# Minibinder mutants against Mesomycoplasma proline dipeptidase pepQ

Target, pepQ or a domain of it: MKKTVVYEVNKSKFIPYFFNIETVEEINSIIQKIKKEHKKARHICYAYIINEQKMGFFDDGEPRGTAGKPLLCFLQLKKQMNSLIIVVRYFGGTKLGAGKLLRSYVKAASLII

Starting binder: QDDDDDFDMEDFVDEFREMLEELQEQGKSDDVEEIIAEFERFPRRGNEEEFLARLVRLLIAMS

All structures are computed, and whether a mutation strengthens, weakens or preserves binding is likewise predicted rather than measured.

## Mutant 1

Under the binder mutations p.Leu55Ala and p.Arg57Lys, the interface is predicted to weaken. Leu55, in the binder's third helix, rests against target Leu102, which alanine hardly reaches. Position 57 only grazes target Leu77 either way, so lost hydrophobic contact is the likelier cause.

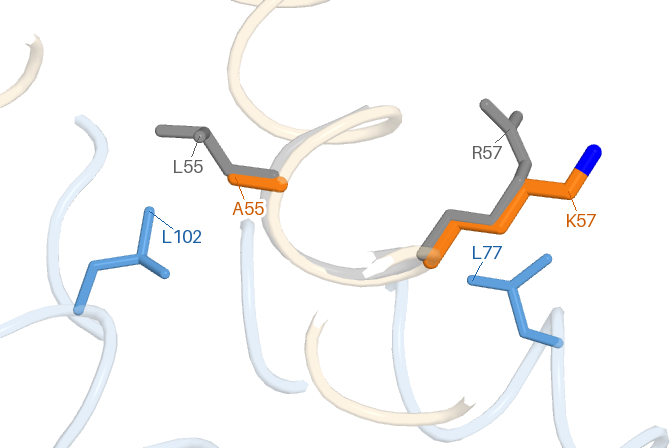
Binder p.Leu55Ala and p.Arg57Lys with target Leu77 and Leu102; in close-ups, old side chains are gray, new ones orange and target residues blue. Dashes in these pictures mark polar contacts in a single prediction; the text follows the consensus of the predictions, so the two can differ.

## Mutant 2

Predicted summary for p.Ala53Phe, p.Leu59Thr and p.Ser63Gln: an improvement. In helix 3, Phe53 covers target Cys73 and Leu77, where alanine only brushed Cys73. Thr59 keeps leucine's contacts with target Arg103 and Val106. Terminal Gln63 reaches target Lys107 and Ser110, hydrogen-bonding to the lysine, whereas serine had no lasting partner. The broader footprint plausibly helps, and all three mutations enter the working design.

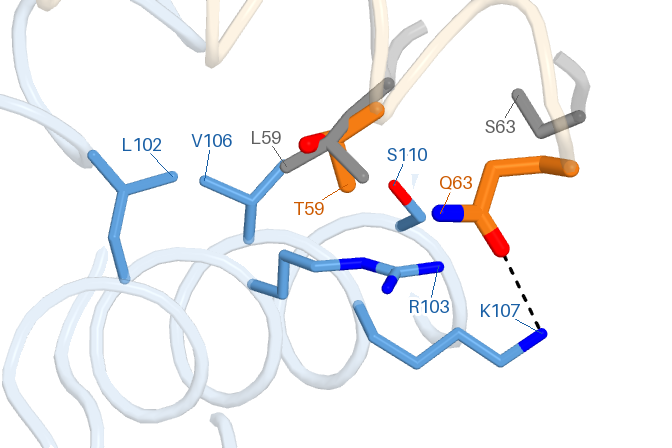
p.Leu59Thr and p.Ser63Gln with target Leu102, Arg103, Val106, Lys107 and Ser110.

## Mutant 3

With p.Glu18Ala, p.Glu49Asp and p.Leu55Ile, the binder likely ranks below the working design. The shorter Asp49 keeps the salt bridge to target Lys69 but no longer lies against it. Ile55 still meets target Leu102, though binder Val56 loses it, and Ala18 gives up a faint touch on target Lys100. These small losses may add up.

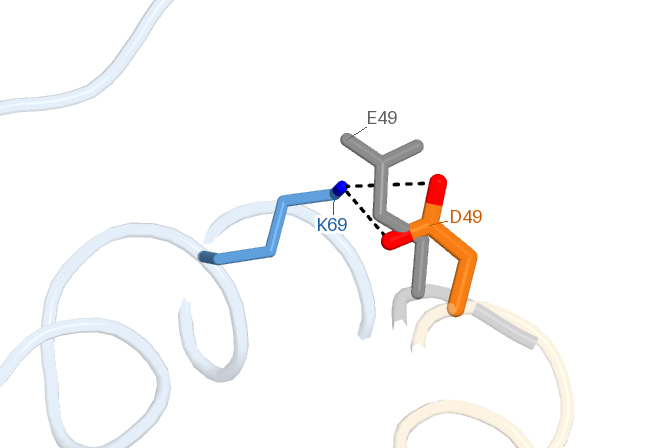
p.Glu49Asp with target Lys69.

## Mutant 4

With p.Glu15Tyr and p.Arg57Val, the binder is predicted to bind far less avidly, and no reliable complex emerges. Glu15, in helix 1, lies against target Gly99, Lys100 and Arg103, pairing with the arginine's charge. A bulky, neutral tyrosine may suit this basic patch poorly, though Arg57, which leans on target Leu77, is replaced too.

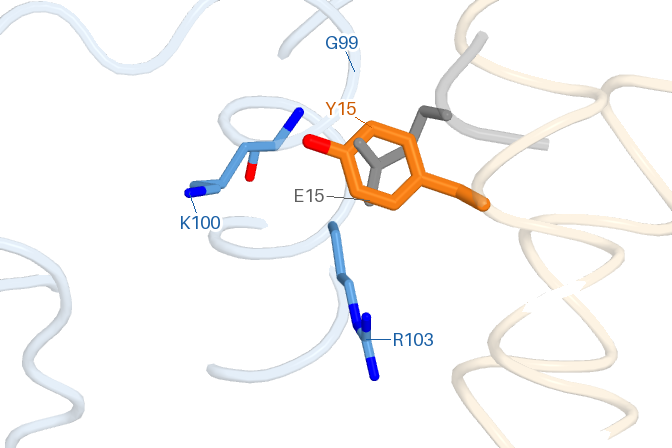
p.Glu15Tyr with target Gly99, Lys100 and Arg103.

## Mutant 5

Once p.Phe12Tyr, p.Met62Phe and p.Gln63Met are introduced, binding is expected to decrease. Phe12, in helix 1, spans target Gly65, Thr66, Ala98, Gly99 and Leu102. Tyrosine hydrogen-bonds to the Gly65 backbone but stops packing against Gly65 and Thr66. Met63 loses the hydrogen bond to target Lys107 and the contact with Ser110, while Phe62 finds no stable partner.

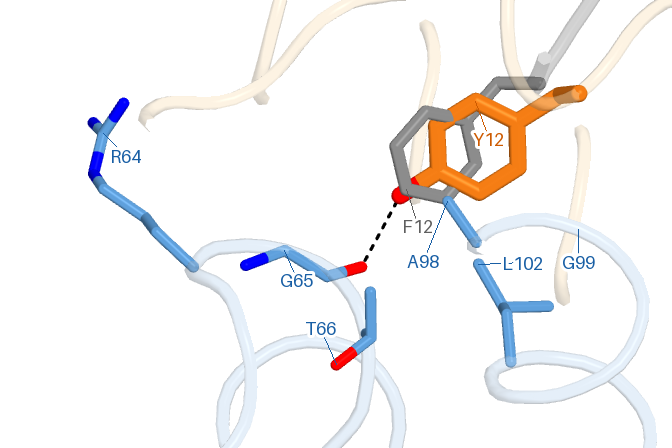
p.Phe12Tyr with target Gly65, Thr66, Ala98, Gly99 and Leu102.

## Mutant 6

Under p.Phe7Tyr, p.Phe12Val and p.Glu49Ile, the modelled interface becomes weaker. Little Val12 retains only target Ala98, Ile49 cannot form a salt bridge with target Lys69, and Tyr7, in the N-terminal loop, merely skims target Arg64, which phenylalanine rested on. New contacts from binder Leu52 and Phe53 apparently do not compensate.

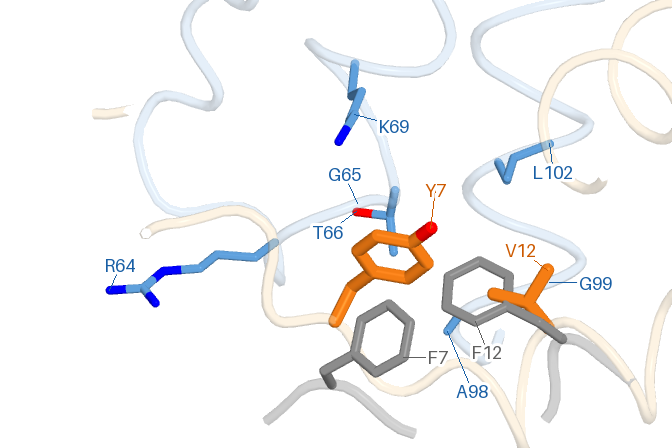
p.Phe12Val and p.Phe7Tyr with target Arg64, Gly65, Thr66, Ala98 and Leu102.

## Mutant 7

Predicted summary for p.Met19Gln and p.Glu22Asp: a setback. Both helix 1 positions face target Arg103. Gln19 still lies against it, but Asp22 loses the salt bridge, presumably for lack of reach. Binder Phe7, Phe12 and Glu15 also shed contacts, so the cause may extend beyond that bridge.

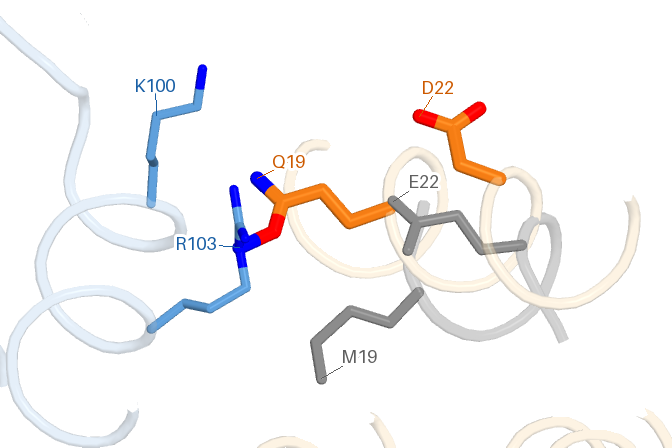
p.Met19Gln and p.Glu22Asp with target Lys100 and Arg103.

## Mutant 8

With p.Glu48Gln and p.Val56Ile, the binder likely falls behind the working design. Val56 nestles among target Pro70, Cys73, Phe74, Leu77, Leu102 and Val106. Isoleucine loses Leu102, and binder Phe12 and Leu52 come off target Gly65, suggesting that the extra carbon disturbs a close fit. Gln48 forfeits only a marginal contact with target Arg64.

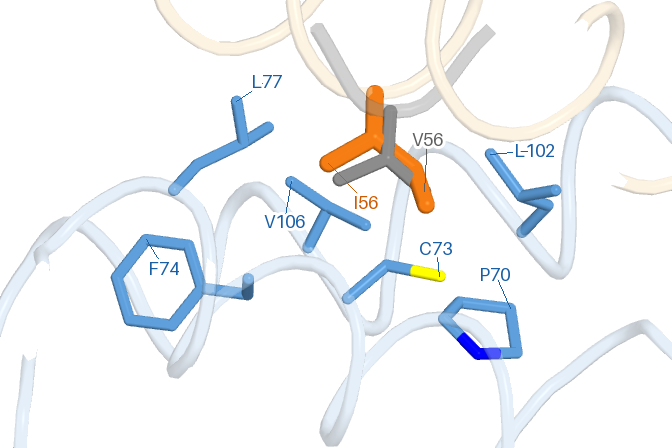
p.Val56Ile with target Pro70, Cys73, Phe74, Leu77, Leu102 and Val106.

## Mutant 9

With p.Asp4Glu, p.Phe12Arg and p.Glu22Gln, the model suggests less avid binding. Glu4 turns a glancing loop contact into extensive packing, a salt bridge to target Arg89 and hydrogen bonds to the backbone of Leu96 and Gly97. However, Arg12 keeps only target Ala98 and Gly99, and neutral Gln22 releases target Arg103. These losses seem to outweigh the loop's gains.

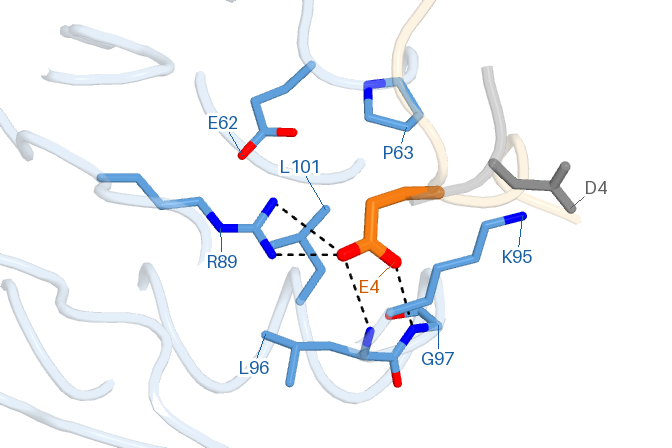
p.Asp4Glu with target Pro63, Arg89, Lys95, Leu96, Gly97 and Leu101.

## Mutant 10

Once p.Phe7Arg and p.Phe12Ile are in place, binding is expected to drop. Arg7 leaves target Arg64, perhaps through charge repulsion. Ile12 is hydrophobic but lacks the ring's span, missing target Gly65, Thr66 and Leu102. Binder Glu15 and Glu22 also lose contacts with target Arg103.

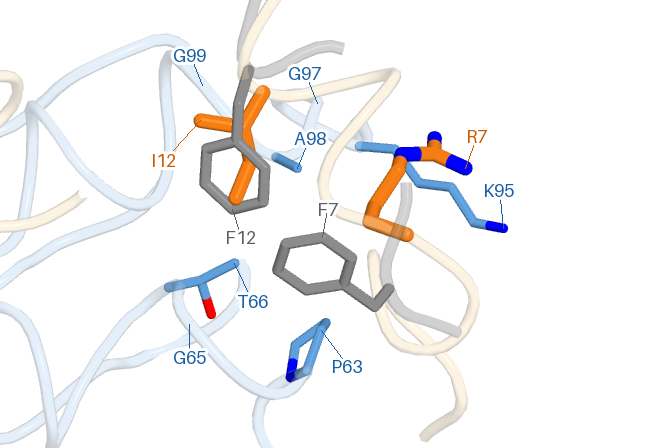
p.Phe12Ile and p.Phe7Arg with target Gly65, Thr66, Ala98 and Gly99.

## Mutant 11

Under p.Asp8Gln and p.Glu15Asp, the interface is predicted to strengthen. Loop position 8 has no persistent target contact before or after. Asp15 packs less widely than glutamate but keeps the salt bridge to target Arg103 and adds a hydrogen bond to the Lys100 backbone. That bond may explain the gain, which comes despite the loss of binder Glu22's salt bridge. Both mutations join the working design.

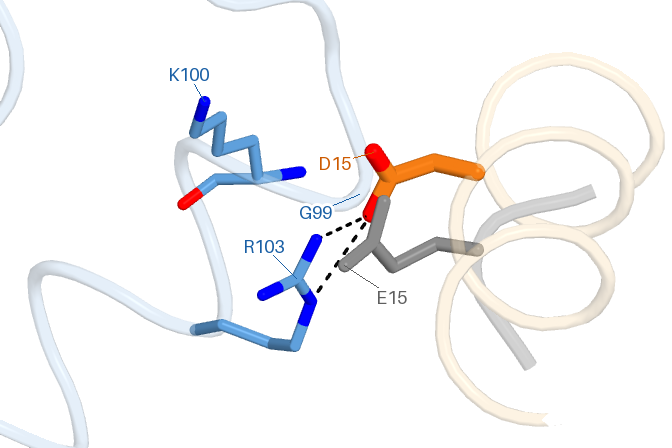
p.Glu15Asp with target Gly99, Lys100 and Arg103.

## Mutant 12

Predicted summary for p.Asp15Trp and p.Val56Met: a major setback, with no dependable binding orientation. Tryptophan removes the carboxylate that engages target Lys100 and Arg103, while methionine puts a longer chain into valine's hydrophobic niche. Either could be responsible.

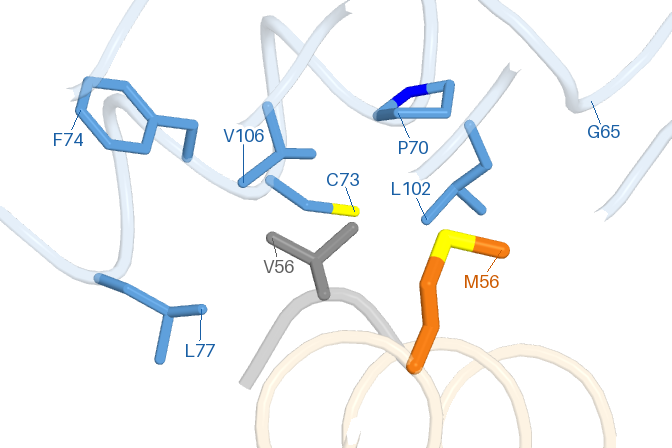
p.Val56Met, laid onto the earlier design's pose, with target Pro70, Cys73, Phe74, Leu77, Leu102 and Val106.

## Mutant 13

With p.Asp3Trp and p.Met19Trp, the binder likely ranks above the working design. The loop's light touch moves from target Gly61, Glu62 and Pro63 with Asp3 to Arg64, Gly65 and Lys69 with Trp3. Trp19, like methionine, rests on target Arg103, and its ring could offer a cation–π interaction. The contacts do not clearly explain the gain. Both mutations are carried forward.

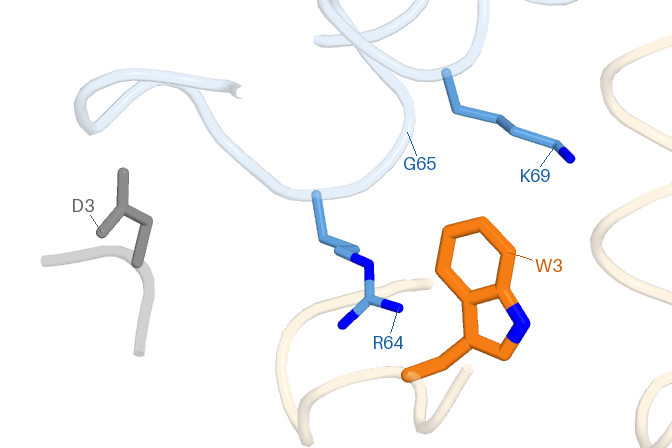
p.Asp3Trp with target Arg64, Gly65 and Lys69, the old binder laid onto the new pose.

## Mutant 14

With p.Glu48Gln and p.Val56Thr, the binder is predicted to hold the target less avidly. Position 48 has no regular partner in either form. Threonine is about valine's size but loses target Pro70 and Leu102, and its hydroxyl probably suits these nonpolar surroundings poorly.

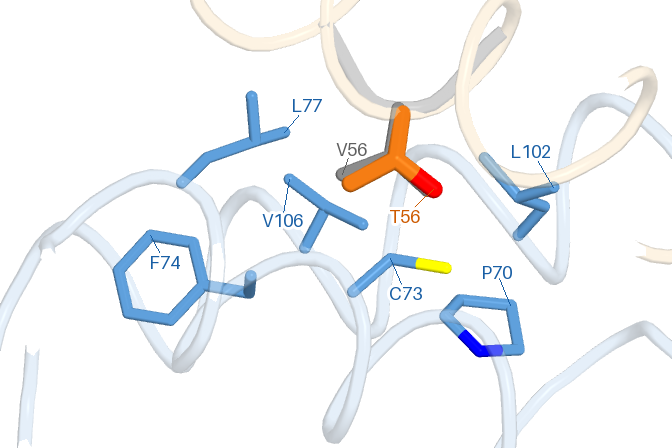
p.Val56Thr with target Pro70, Cys73, Phe74, Leu77, Leu102 and Val106.

## Mutant 15

Once p.Phe12Ile, p.Lys28Arg and p.Glu48Gln are combined, binding is expected to fall sharply. Positions 28 and 48 stay clear of the target. Ile12 picks up target Gly99 but loses Gly65, Thr66 and Leu102. Binder Leu55 and Val56 also leave Leu102, suggesting that the ring supports the surrounding packing.

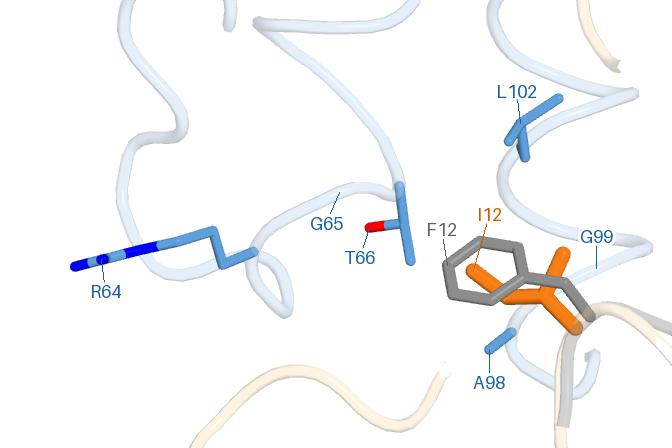
p.Phe12Ile with target Gly65, Thr66, Ala98, Gly99 and Leu102.

## Mutant 16

Under p.Glu10Gln, p.Phe12Ile and p.Glu38Ile, the computed interface becomes much weaker. Positions 10 and 38, in helices 1 and 2, engage nothing on the target. Ile12 again reaches only target Ala98 and Gly99, and binder Val56 again loses target Leu102, making the missing ring the likeliest cause.

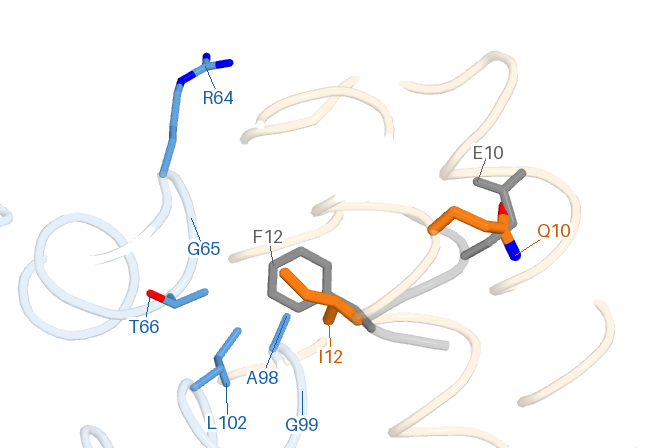
p.Phe12Ile and p.Glu10Gln with target Gly65, Thr66, Ala98, Gly99 and Leu102.

## Mutant 17

Predicted summary for p.Phe12Ile, p.Glu48Gln and p.Val56Thr: a large setback. Neither Ile12 nor Thr56 reaches target Leu102, and Gln48 only brushes target Arg64. This mutant differs from the milder mutant 14 by p.Phe12Ile alone, which points to a cost from that mutation itself.

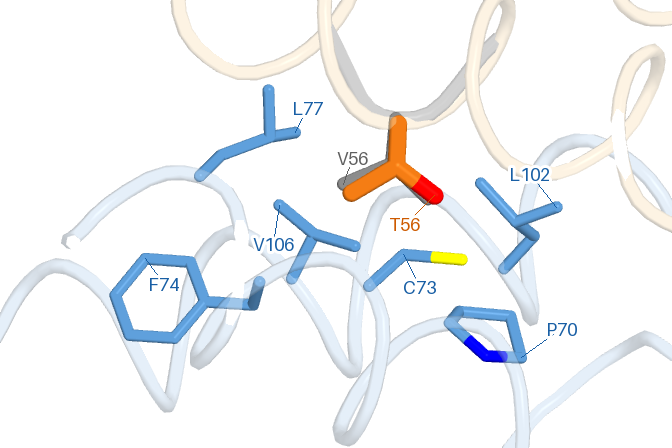
p.Val56Thr with target Pro70, Cys73, Phe74, Leu77, Leu102 and Val106.

## The final design

The best design is mutant 13, which also carries the mutations of mutants 2 and 11. Its interface is modelled with confidence, and it is predicted to bind far better than the starting binder.

Final binder: QDWDDDFQMEDFVDDFREWLEELQEQGKSDDVEEIIAEFERFPRRGNEEEFLFRLVRLTIAMQ

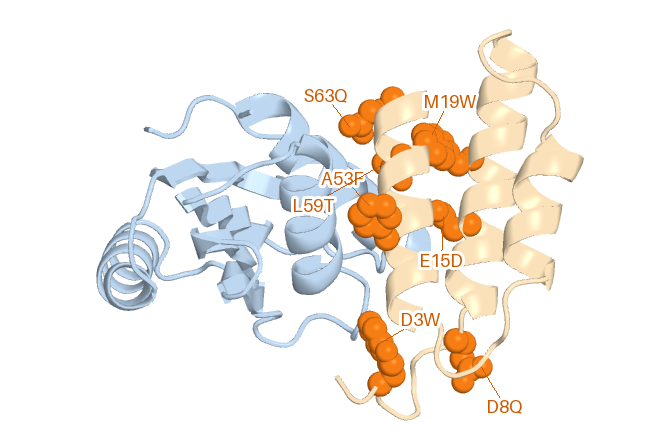
The final complex, with the target pale blue, the binder pale orange and side chains that differ from the start as orange spheres.

## What this target wants

The predictions favor a hydrophobic center around target Leu102. Binder position 12 needs a broad, nonpolar ring that also reaches target Gly65, Thr66 and Ala98: phenylalanine, rather than tyrosine, valine, isoleucine or arginine. Position 56 suits compact, nonpolar valine, since mutants with larger or polar replacements all fare worse. Binder Phe16 and Leu55 also meet Leu102, while Phe53 and Ile60 extend the patch over target Cys73, Phe74 and Leu77.

At the basic rim, the predictions favor a short acid at binder position 15 for target Lys100 and Arg103, glutamate at 49 for target Lys69, and glutamine at 63 near target Lys107 and Ser110. Tryptophan at 19 fits against target Arg103. Each of these rests on mutants with several mutations, so individual contributions remain uncertain.

The modelled results argue against bulky aromatics at position 15, shortening Leu55, and giving up central packing in exchange for contacts from the N-terminal loop.